The target is a DUF6894 domain-containing protein from Methylobacterium.

Target sequence: MPRYFFDIHGDVAAVSDTEGAVFANRDEAGKHAAQILAEIALNNPPENGCCHLLALVRDEAERVVFTTTLNVVGKPVDAPILLPGCRVGAVRTHSPAV

Starting minibinder sequence: QNSSYQKALARLAPGKLVLEYKNKNGQEGPLTRLALIFMLEISPEELKKLSKEELKDILKDFVKKKEYTEYIAYYKDEDGIEVLDIN

A model of the two together, with the target as the first chain:
């Protein structure tokens, strides 16, 4: 089975993989790359609601054969908005008597 | 023998080290080798050169800093899977 190497790039940090791991094909290695980014994002909450991660999957010939990104772009809402149909308790029972 | 052991084994297939955790918000997951190295801000070469005791000390400090409520570190070598004592 081919060996693939994973280079991970964040906003201020990066890791270059020198050991690699064996996968049936590049698509399986690509799934693993996505998992790595998700693991990082869960444990490194984005500063200011924004997070940018890039994974490069290299083969044994040092060619990039798969890329994946994880980007989170969060924005505060200064004037809160009530979305249609999302009101909690909007279907409370009506009492006609006082 | 349990689903926790089987999950650890599956996660070790692409690498030698996995940290399974539960955070303060009740979220669970792994940090597999490269994600863990990224979070620890060390190189793969530095990780490979660490003794098991040095690795345990680094992981102890990491789980304290993250304030995980539950955690288990697994290390896989040629002989099988070992639980690292990081309490």
């Amino acid at each position: 089975m081919p060996r693939y190497f994973f280079d991970i790039h964040g906003d201020v940090a990066a890791v270059s993989d020198t050991e690699g791991a064996v996968f049936a094909n590049r698509d399986e290695a690509g799934k693993h790359a996505a998992q790595i980014l998700a693991e990082i994002a869960l444990n490194n909450p984005p500063e200011n609601g924004c997070c940018h991660l890039l994974a490069l999957v290299r083969d044994e010939a040092e060619r990039v054969v798969f890329t994946t990104t994880l980007n989170v772009v969060g924005k505060p809402v200064d004037a809160p908005i009530l979305l249609p149909g999302c009101r909690v308790g909007a279907v409370r029972t009506h009492s006609p008597a006082v | 023998q349990n689903s926790s052991y089987q999950k650890a084994l599956a996660r070790l297939a692409p690498g030698k080290l996995v940290l399974e955790y539960k955070n303060k918000n009740g979220q669970e997951g792994p940090l597999t080798r490269l994600a863990l190295i990224f979070m620890l801000e060390i190189s793969p070469e530095e990780l490979k050169k660490l003794s098991k005791e040095e690795l345990k000390d680094i992981l102890k400090d990491f789980v304290k800093k993250k304030e995980y409520t539950e955690y288990i570190a697994y290390y896989k070598d040629e002989d099988g899977i070992e639980v690292l004592d990081i309490n």

All structures and binding outcomes here were predicted by computer, and none was measured.

## Design 1: F38N and E45S

The binder's Phe38, in helix 2, lay against a largely hydrophobic target patch that included Ile8, Val15 and Ile40. Its Glu45, in helix 3, hydrogen-bonded to the target's Thr18. Relative to the starting sequence, F38N with E45S made a far poorer predicted binder.

No reliable binding pose emerged, plausibly because a small, polar asparagine cannot cover that patch. The starting sequence remained the working design.

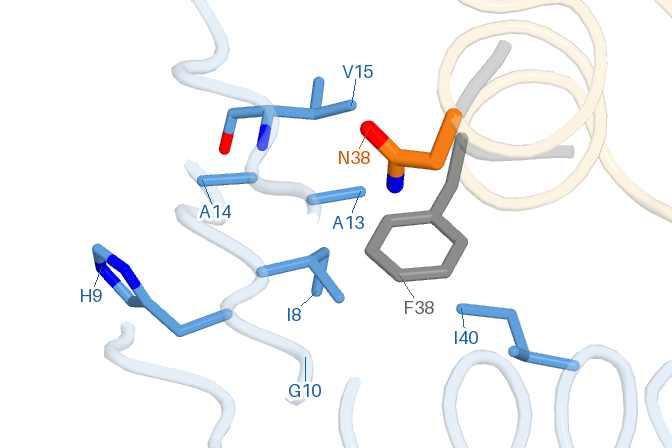
F38N overlaid on the earlier pose, with the old side chain gray, the new one orange and target residues, including Ile8, Val15 and Ile40, blue. Only one of the repeated predictions is pictured each time, with dashes for its possible hydrogen bonds; the text follows the consensus of the predictions, so the two can differ.

## Design 2: P14E and A35I

Pro14, in the binder's helix 1, rested on target Phe23 and His32, while Ala35 in helix 2 met target Glu39 and Ile40. Engineered into the working design, P14E and A35I greatly loosened predicted binding.

The binder could not be placed with confidence. Isoleucine may have crowded a space suited to alanine, though the new charge at position 14 could also have hurt.

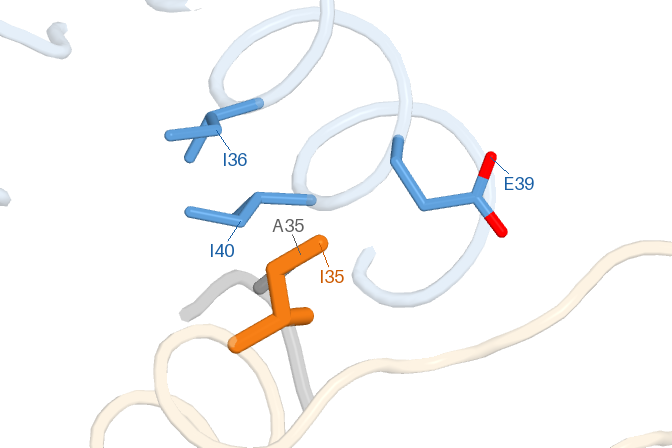
A35I beside the target's Ile36, Glu39 and Ile40.

## Design 3: Y21M and I42M

The binder's Tyr21, on strand 1, packed against target Asn43 and hydrogen-bonded to it. Its loop residue Ile42 only grazed target Val15. The variant with Y21M and I42M was expected to bind far less tightly than the working design.

Met42 stayed peripheral, and Met21 kept the packing without the hydrogen bond. Losing the tyrosine probably mattered more, and a new salt bridge from binder Lys16 to target Glu19 did not compensate.

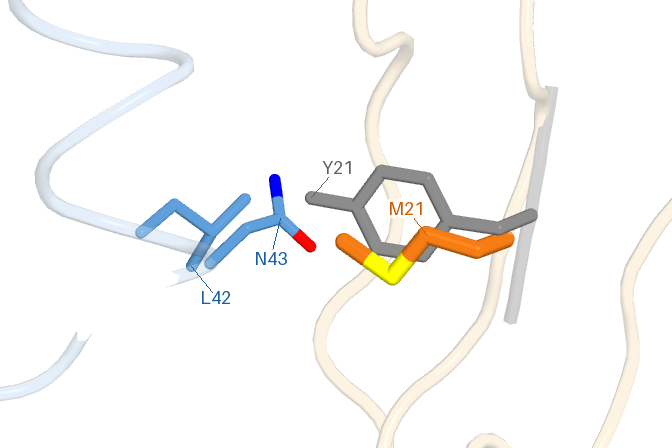
Y21M beside the target's Leu42 and Asn43.

## Design 4: Y21N and E45D

These replacements shortened the binder side chains that hydrogen-bonded to target Asn43 and Thr18. Compared with the working design, they made a much poorer predicted binder.

Asn21 still bonded to Asn43, but the binder's Tyr68 no longer did, and Asp45 had no stable contact. A hydrogen bond from position 21 was apparently not enough to preserve the surrounding interface.

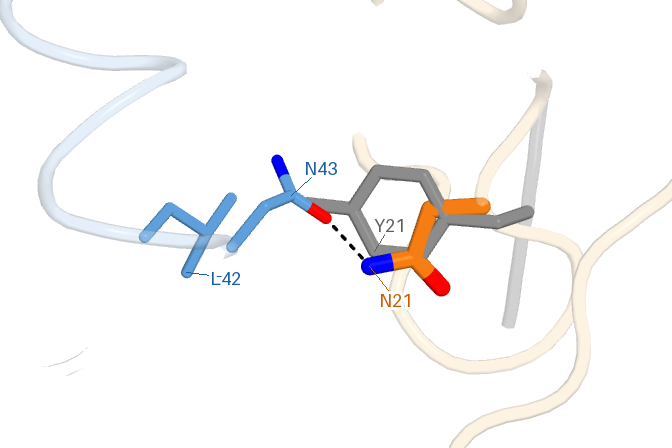
Y21N with the target's Leu42 and Asn43.

## Design 5: R33I and E45K

Arg33, in the binder's helix 2, formed salt bridges with target Asp17 and Glu19, on either side of Glu45's partner, Thr18. Introduced together, R33I and E45K loosened predicted binding.

Neither new residue held a steady contact, although binder Lys16 picked up Glu19. An uncharged isoleucine cannot pair with acidic side chains, which likely contributed to the loss.

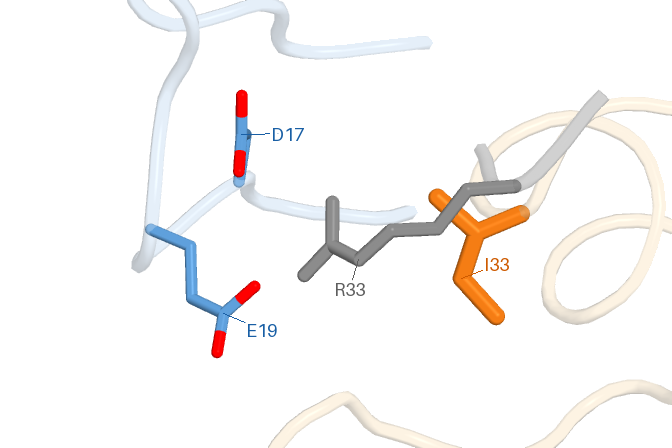
R33I near the target's Asp17 and Glu19.

## Design 6: F38E

This replacement exchanged the binder's aromatic ring on target Ile8, Val15 and Ile40 for a carboxylate. Taken alone, F38E was predicted to leave the binder far less tightly bound than the working design.

No dependable pose was found. With nothing else changed, the loss traced to position 38, probably because burying a charge against hydrophobic residues is costly and the ring's broad packing was gone.

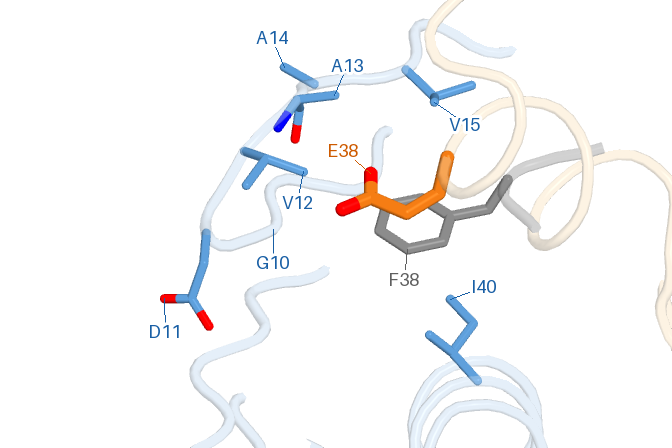
F38E among target residues including Ala13, Ala14, Val15 and Ile40.

## Design 7: P14L and Y21N

P14L changed the binder proline that touched target Phe23 and His32, and Y21N again shortened the tyrosine at target Asn43. Relative to the working design, the pair made a far poorer binder in the prediction.

The binding geometry was uncertain. Both designs containing Y21N had now fared badly, which cast suspicion on it without clearing the leucine.

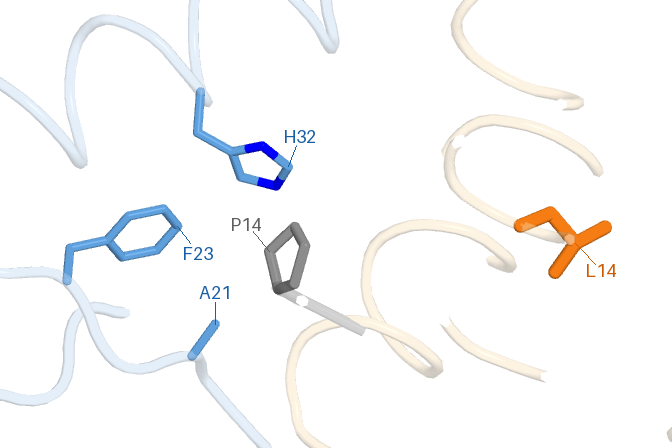
P14L overlaid on the earlier pose, near the target's Ala21, Phe23 and His32.

## Design 8: Y21R and I37M

Arginine took the place of binder Tyr21 at target Asn43, and methionine replaced Ile37, a helix 2 residue lying against target Val15. Built into the working design, these replacements sharply loosened modelled binding.

Met37 still met Val15, while Arg21 hydrogen-bonded to Asn43 without packing against it. A flexible, charged chain may be a poor substitute for a flat ring here.

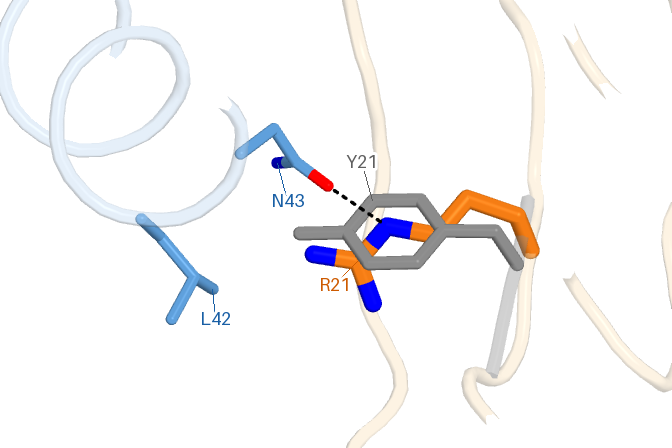
Y21R next to the target's Leu42 and Asn43.

## Design 9: L34I

Leu34, in the binder's helix 2, sat against target Phe6, Asp17 and Ile36. With L34I as its only change, the variant was expected to bind more tightly than the working design.

Ile34 retained Asp17 and Ile36 and reached target Ile8 and Val15, though it no longer packed against Phe6. Moving the branch nearer the backbone seemingly fitted this hydrophobic surface better without adding bulk. L34I was carried forward into the working design.

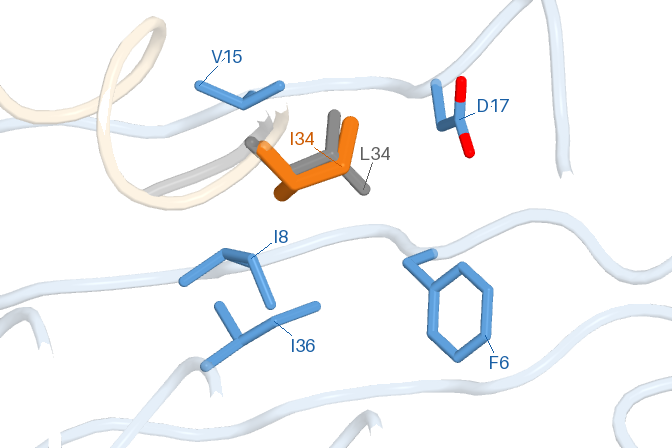
L34I among the target's Phe6, Ile8, Val15, Asp17 and Ile36.

## Design 10: I34F

I34F put an aromatic ring where the binder's new isoleucine touched target Ile8, Val15, Asp17 and Ile36. Against the updated working design, it made a far poorer predicted binder.

The complex had no convincing pose. Phenylalanine is hydrophobic too, so the likely problem was a ring too large and rigid for the space.

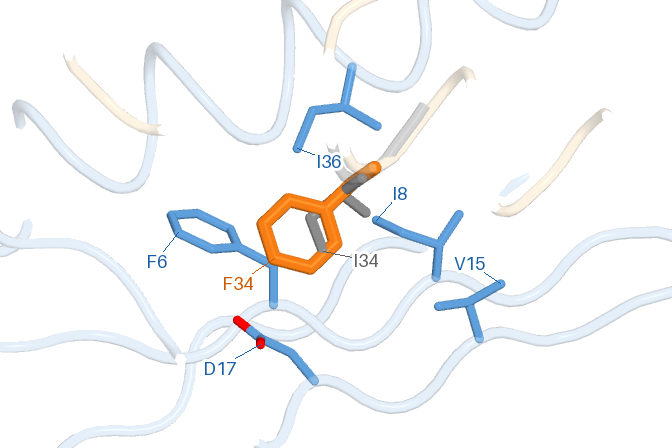
I34F with the target's Phe6, Ile8, Val15, Asp17 and Ile36.

## Design 11: P14S and P44V

In the working design, binder Pro14 no longer had a consistent target contact, while Pro44 in helix 3 leaned on target Val15. Engineered in together, P14S and P44V tightened predicted binding.

Ser14 packed against target Phe23 and His32 and hydrogen-bonded to the histidine. Val44 merely brushed the target loop from Val15 to Glu19. The new bond is a plausible explanation, but removing either proline could also have relaxed the backbone. Both replacements joined the working design.

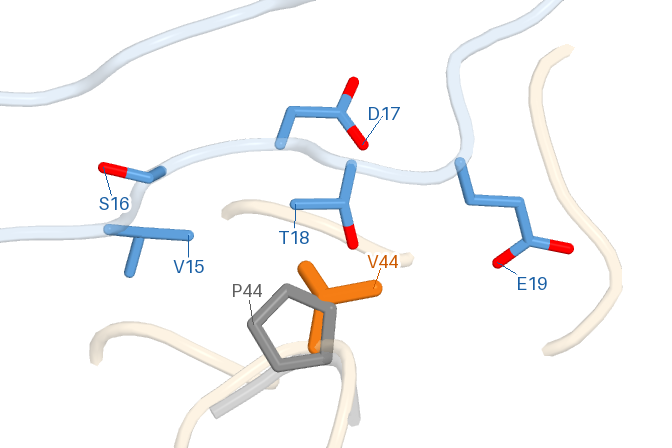
P44V along the target loop from Val15 to Glu19.

## Design 12: Y21F and I34Q

Y21F removed the hydroxyl from the binder tyrosine at target Asn43. I34Q put an amide where isoleucine now touched target Phe6, Ile8, Val15, Asp17 and Ile36. This variant was predicted to bind much less tightly than the working design.

Phe21 lay against target Leu42 and Asn43 with no hydrogen bond. Gln34 bonded to the backbone of Phe6 but packed only against Asp17 and Ile36. Either the missing hydroxyl or the reduced hydrophobic packing could explain the drop.

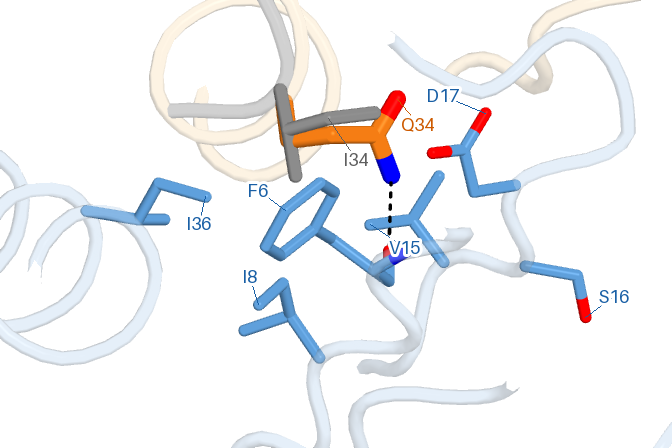
I34Q amid target residues including Phe6, Asp17 and Ile36.

## Design 13: V44L

V44L lengthened the binder side chain that skimmed the target loop from Val15 to Glu19. Relative to the working design, it made a poorer predicted binder.

Leu44 settled against target Thr18 and Glu19, but binder Ser14 lost its packing with target His32. The extra bulk may have nudged the binder, buying local contact at the expense of fit elsewhere.

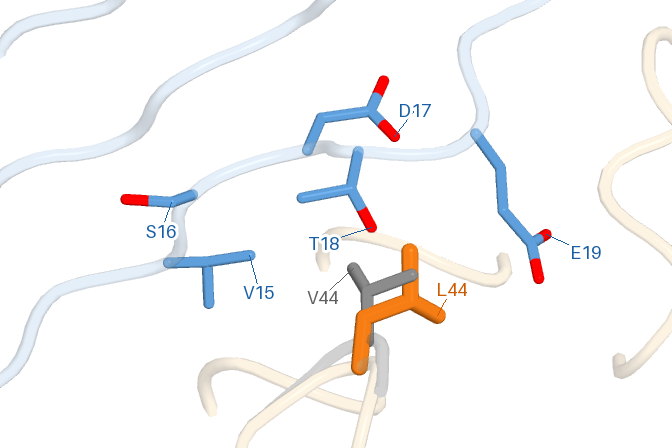
V44L beside target residues Val15 through Glu19.

## Design 14: I34K and A35S

These neighbors in the binder's helix 2 had different partners: Ile34 met the target surface around Phe6, Ile8 and Ile36, and Ala35 touched target Glu39. Placed in the working design, I34K and A35S greatly loosened computed binding.

No trustworthy pose remained. A lysine charge in a mostly hydrophobic site seems the likelier cause, even with target Asp17 nearby, though A35S was not tested separately.

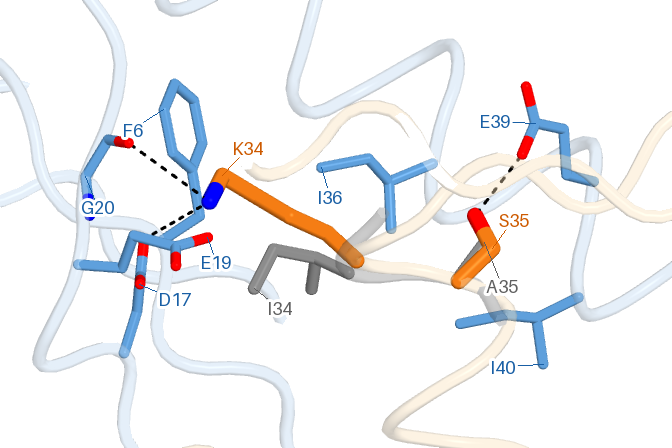
I34K and A35S near target residues including Phe6, Asp17, Ile36 and Glu39.

## Design 15: Y21V and E45T

Short, branched side chains replaced binder Tyr21 and Glu45, the hydrogen-bond partners of target Asn43 and Thr18. The resulting variant was expected to bind far less tightly than the working design.

Val21 scarcely reached Asn43, Thr45 made no lasting contact, and binder Ser14 lost its packing against target Phe23 and His32. Both new residues were probably too short for their roles.

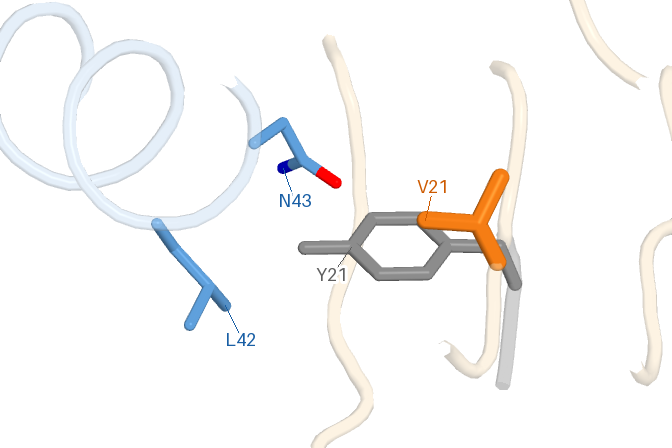
Y21V near the target's Leu42 and Asn43.

## Design 16: V44M and E45S

Both replacements fell in the binder's helix 3, where Val44 lightly touched the target loop and Glu45 bonded to that loop's Thr18. Compared with the working design, they made a poorer predicted binder.

Met44 packed along target Asp17, Thr18 and Glu19, while Ser45 found no steady partner. As with leucine, a longer residue at position 44 may have disturbed the fit, although the lost hydrogen bond could also be responsible.

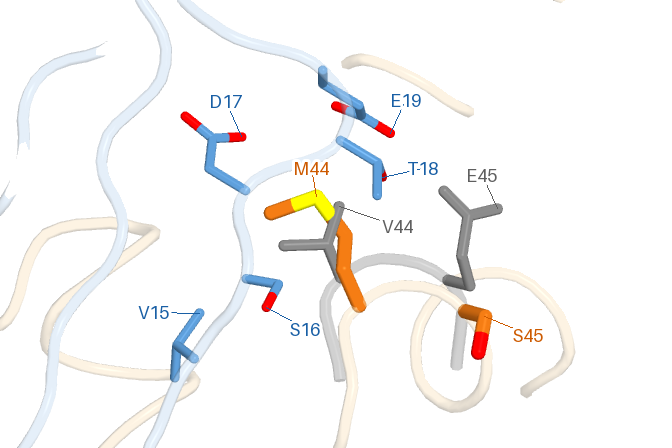
V44M and E45S beside target residues Val15 through Glu19.

## Design 17: K66E

Lys66, in the binder's helix 4, lay against target Asn43 and hydrogen-bonded to its backbone. Engineered into the working design, K66E severely loosened predicted binding.

Glu66 hardly touched Asn43, and the binder's Ser14 and Arg33 lost contacts too. Lysine can donate a hydrogen bond to a backbone carbonyl, whereas the shorter, negative glutamate cannot, which probably undid this anchor.

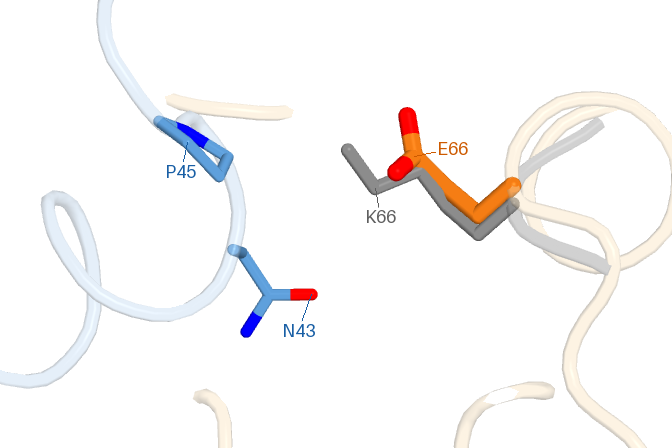
K66E near the target's Asn43 and Pro45.

## Design 18: M39Y

Met39, in the binder's helix 2, nestled against target Ile40, Asn43 and Asn44. Carrying M39Y alone, the variant was predicted to bind less tightly than the working design.

Tyr39 kept those partners and added hydrogen bonds to the target backbone at Ile40 and Asn44, so its own contacts did not explain the loss. The ring may have shifted other residues, since binder Phe38 lost target Ala14 and binder Lys66 traded its backbone bond at Asn43 for a side-chain one.

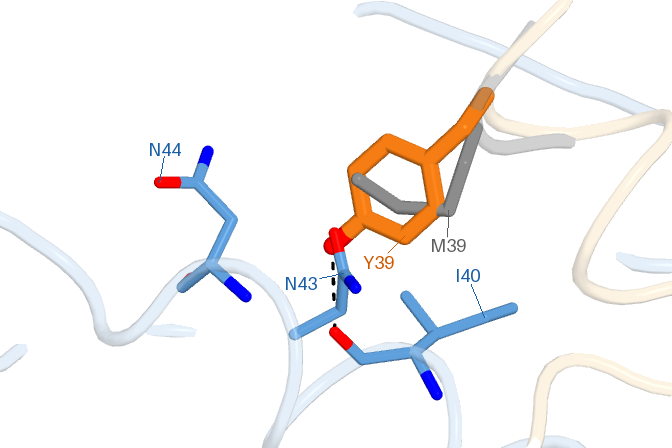
M39Y with the target's Ile40, Asn43 and Asn44.

## Design 19: I37A and E41G

Binder Ile37 rested on target Val15, while the binder's loop residue Glu41 had no regular target contact. Relative to the working design, I37A with E41G made a far poorer predicted binder.

Ala37 only grazed Val15, binder Ile34 lost it as well, and binder Met39 came away from target Ile40. Trimming the isoleucine may have weakened the hydrophobic cluster, and glycine may have made the loop too flexible.

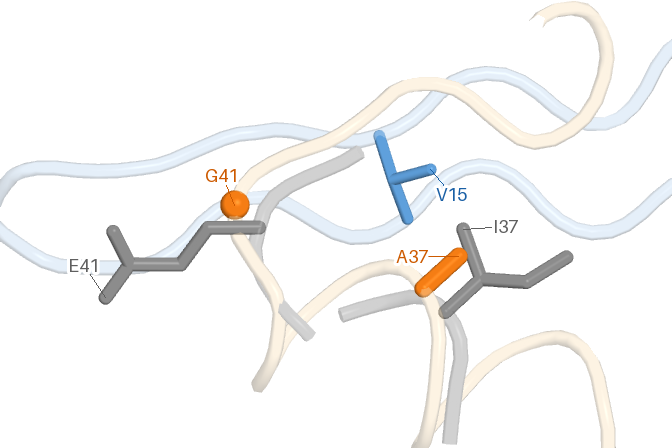
I37A and E41G with the target's Val15.

## The final design

The best design was design 11, carrying P14S, L34I and P44V. It had a confidently modelled interface and was predicted to bind far better than the starting minibinder.

Final sequence: QNSSYQKALARLASGKLVLEYKNKNGQEGPLTRIALIFMLEISVEELKKLSKEELKDILKDFVKKKEYTEYIAYYKDEDGIEVLDIN

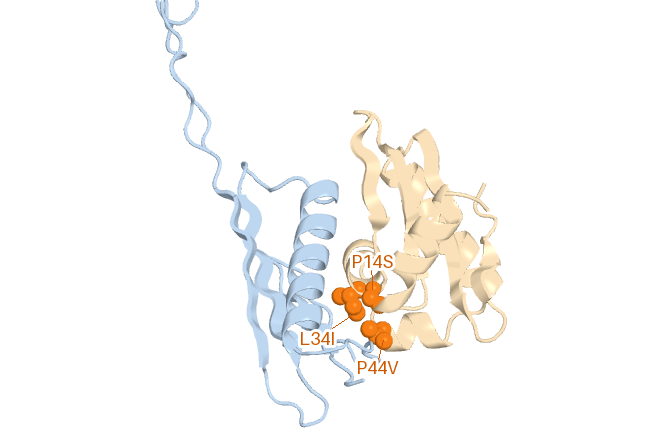
The whole final complex, with the target pale blue, the binder pale orange and side chains that differ from the start as orange spheres.

## What this target wants from a binder

The predictions favored a closely fitted hydrophobic face on the binder's helix 2, covering target Ile8, Val15, Ile36 and Ile40. Single replacements supported isoleucine over leucine or phenylalanine at position 34, phenylalanine over glutamate at 38, and methionine over tyrosine at 39. Paired replacements suggested keeping the small Ala35 and the branched Ile37.

Around that face, the favored binder met target Asn43 with Tyr21, Lys66 and Tyr68, and target Glu39 with Thr32, though Tyr68 and Thr32 were never varied. It offered Arg33 to target Asp17 and Glu19, and Glu45 to target Thr18. The binder's Ser14 and Val44 helped as a pair. Every design that replaced Tyr21 fared far worse, although each carried a second change.

The predictions argued against polar or charged residues at binder positions 34 and 38, a negative charge at 66, and extra bulk at 34, 39 or 44, even when the larger side chain made new contacts.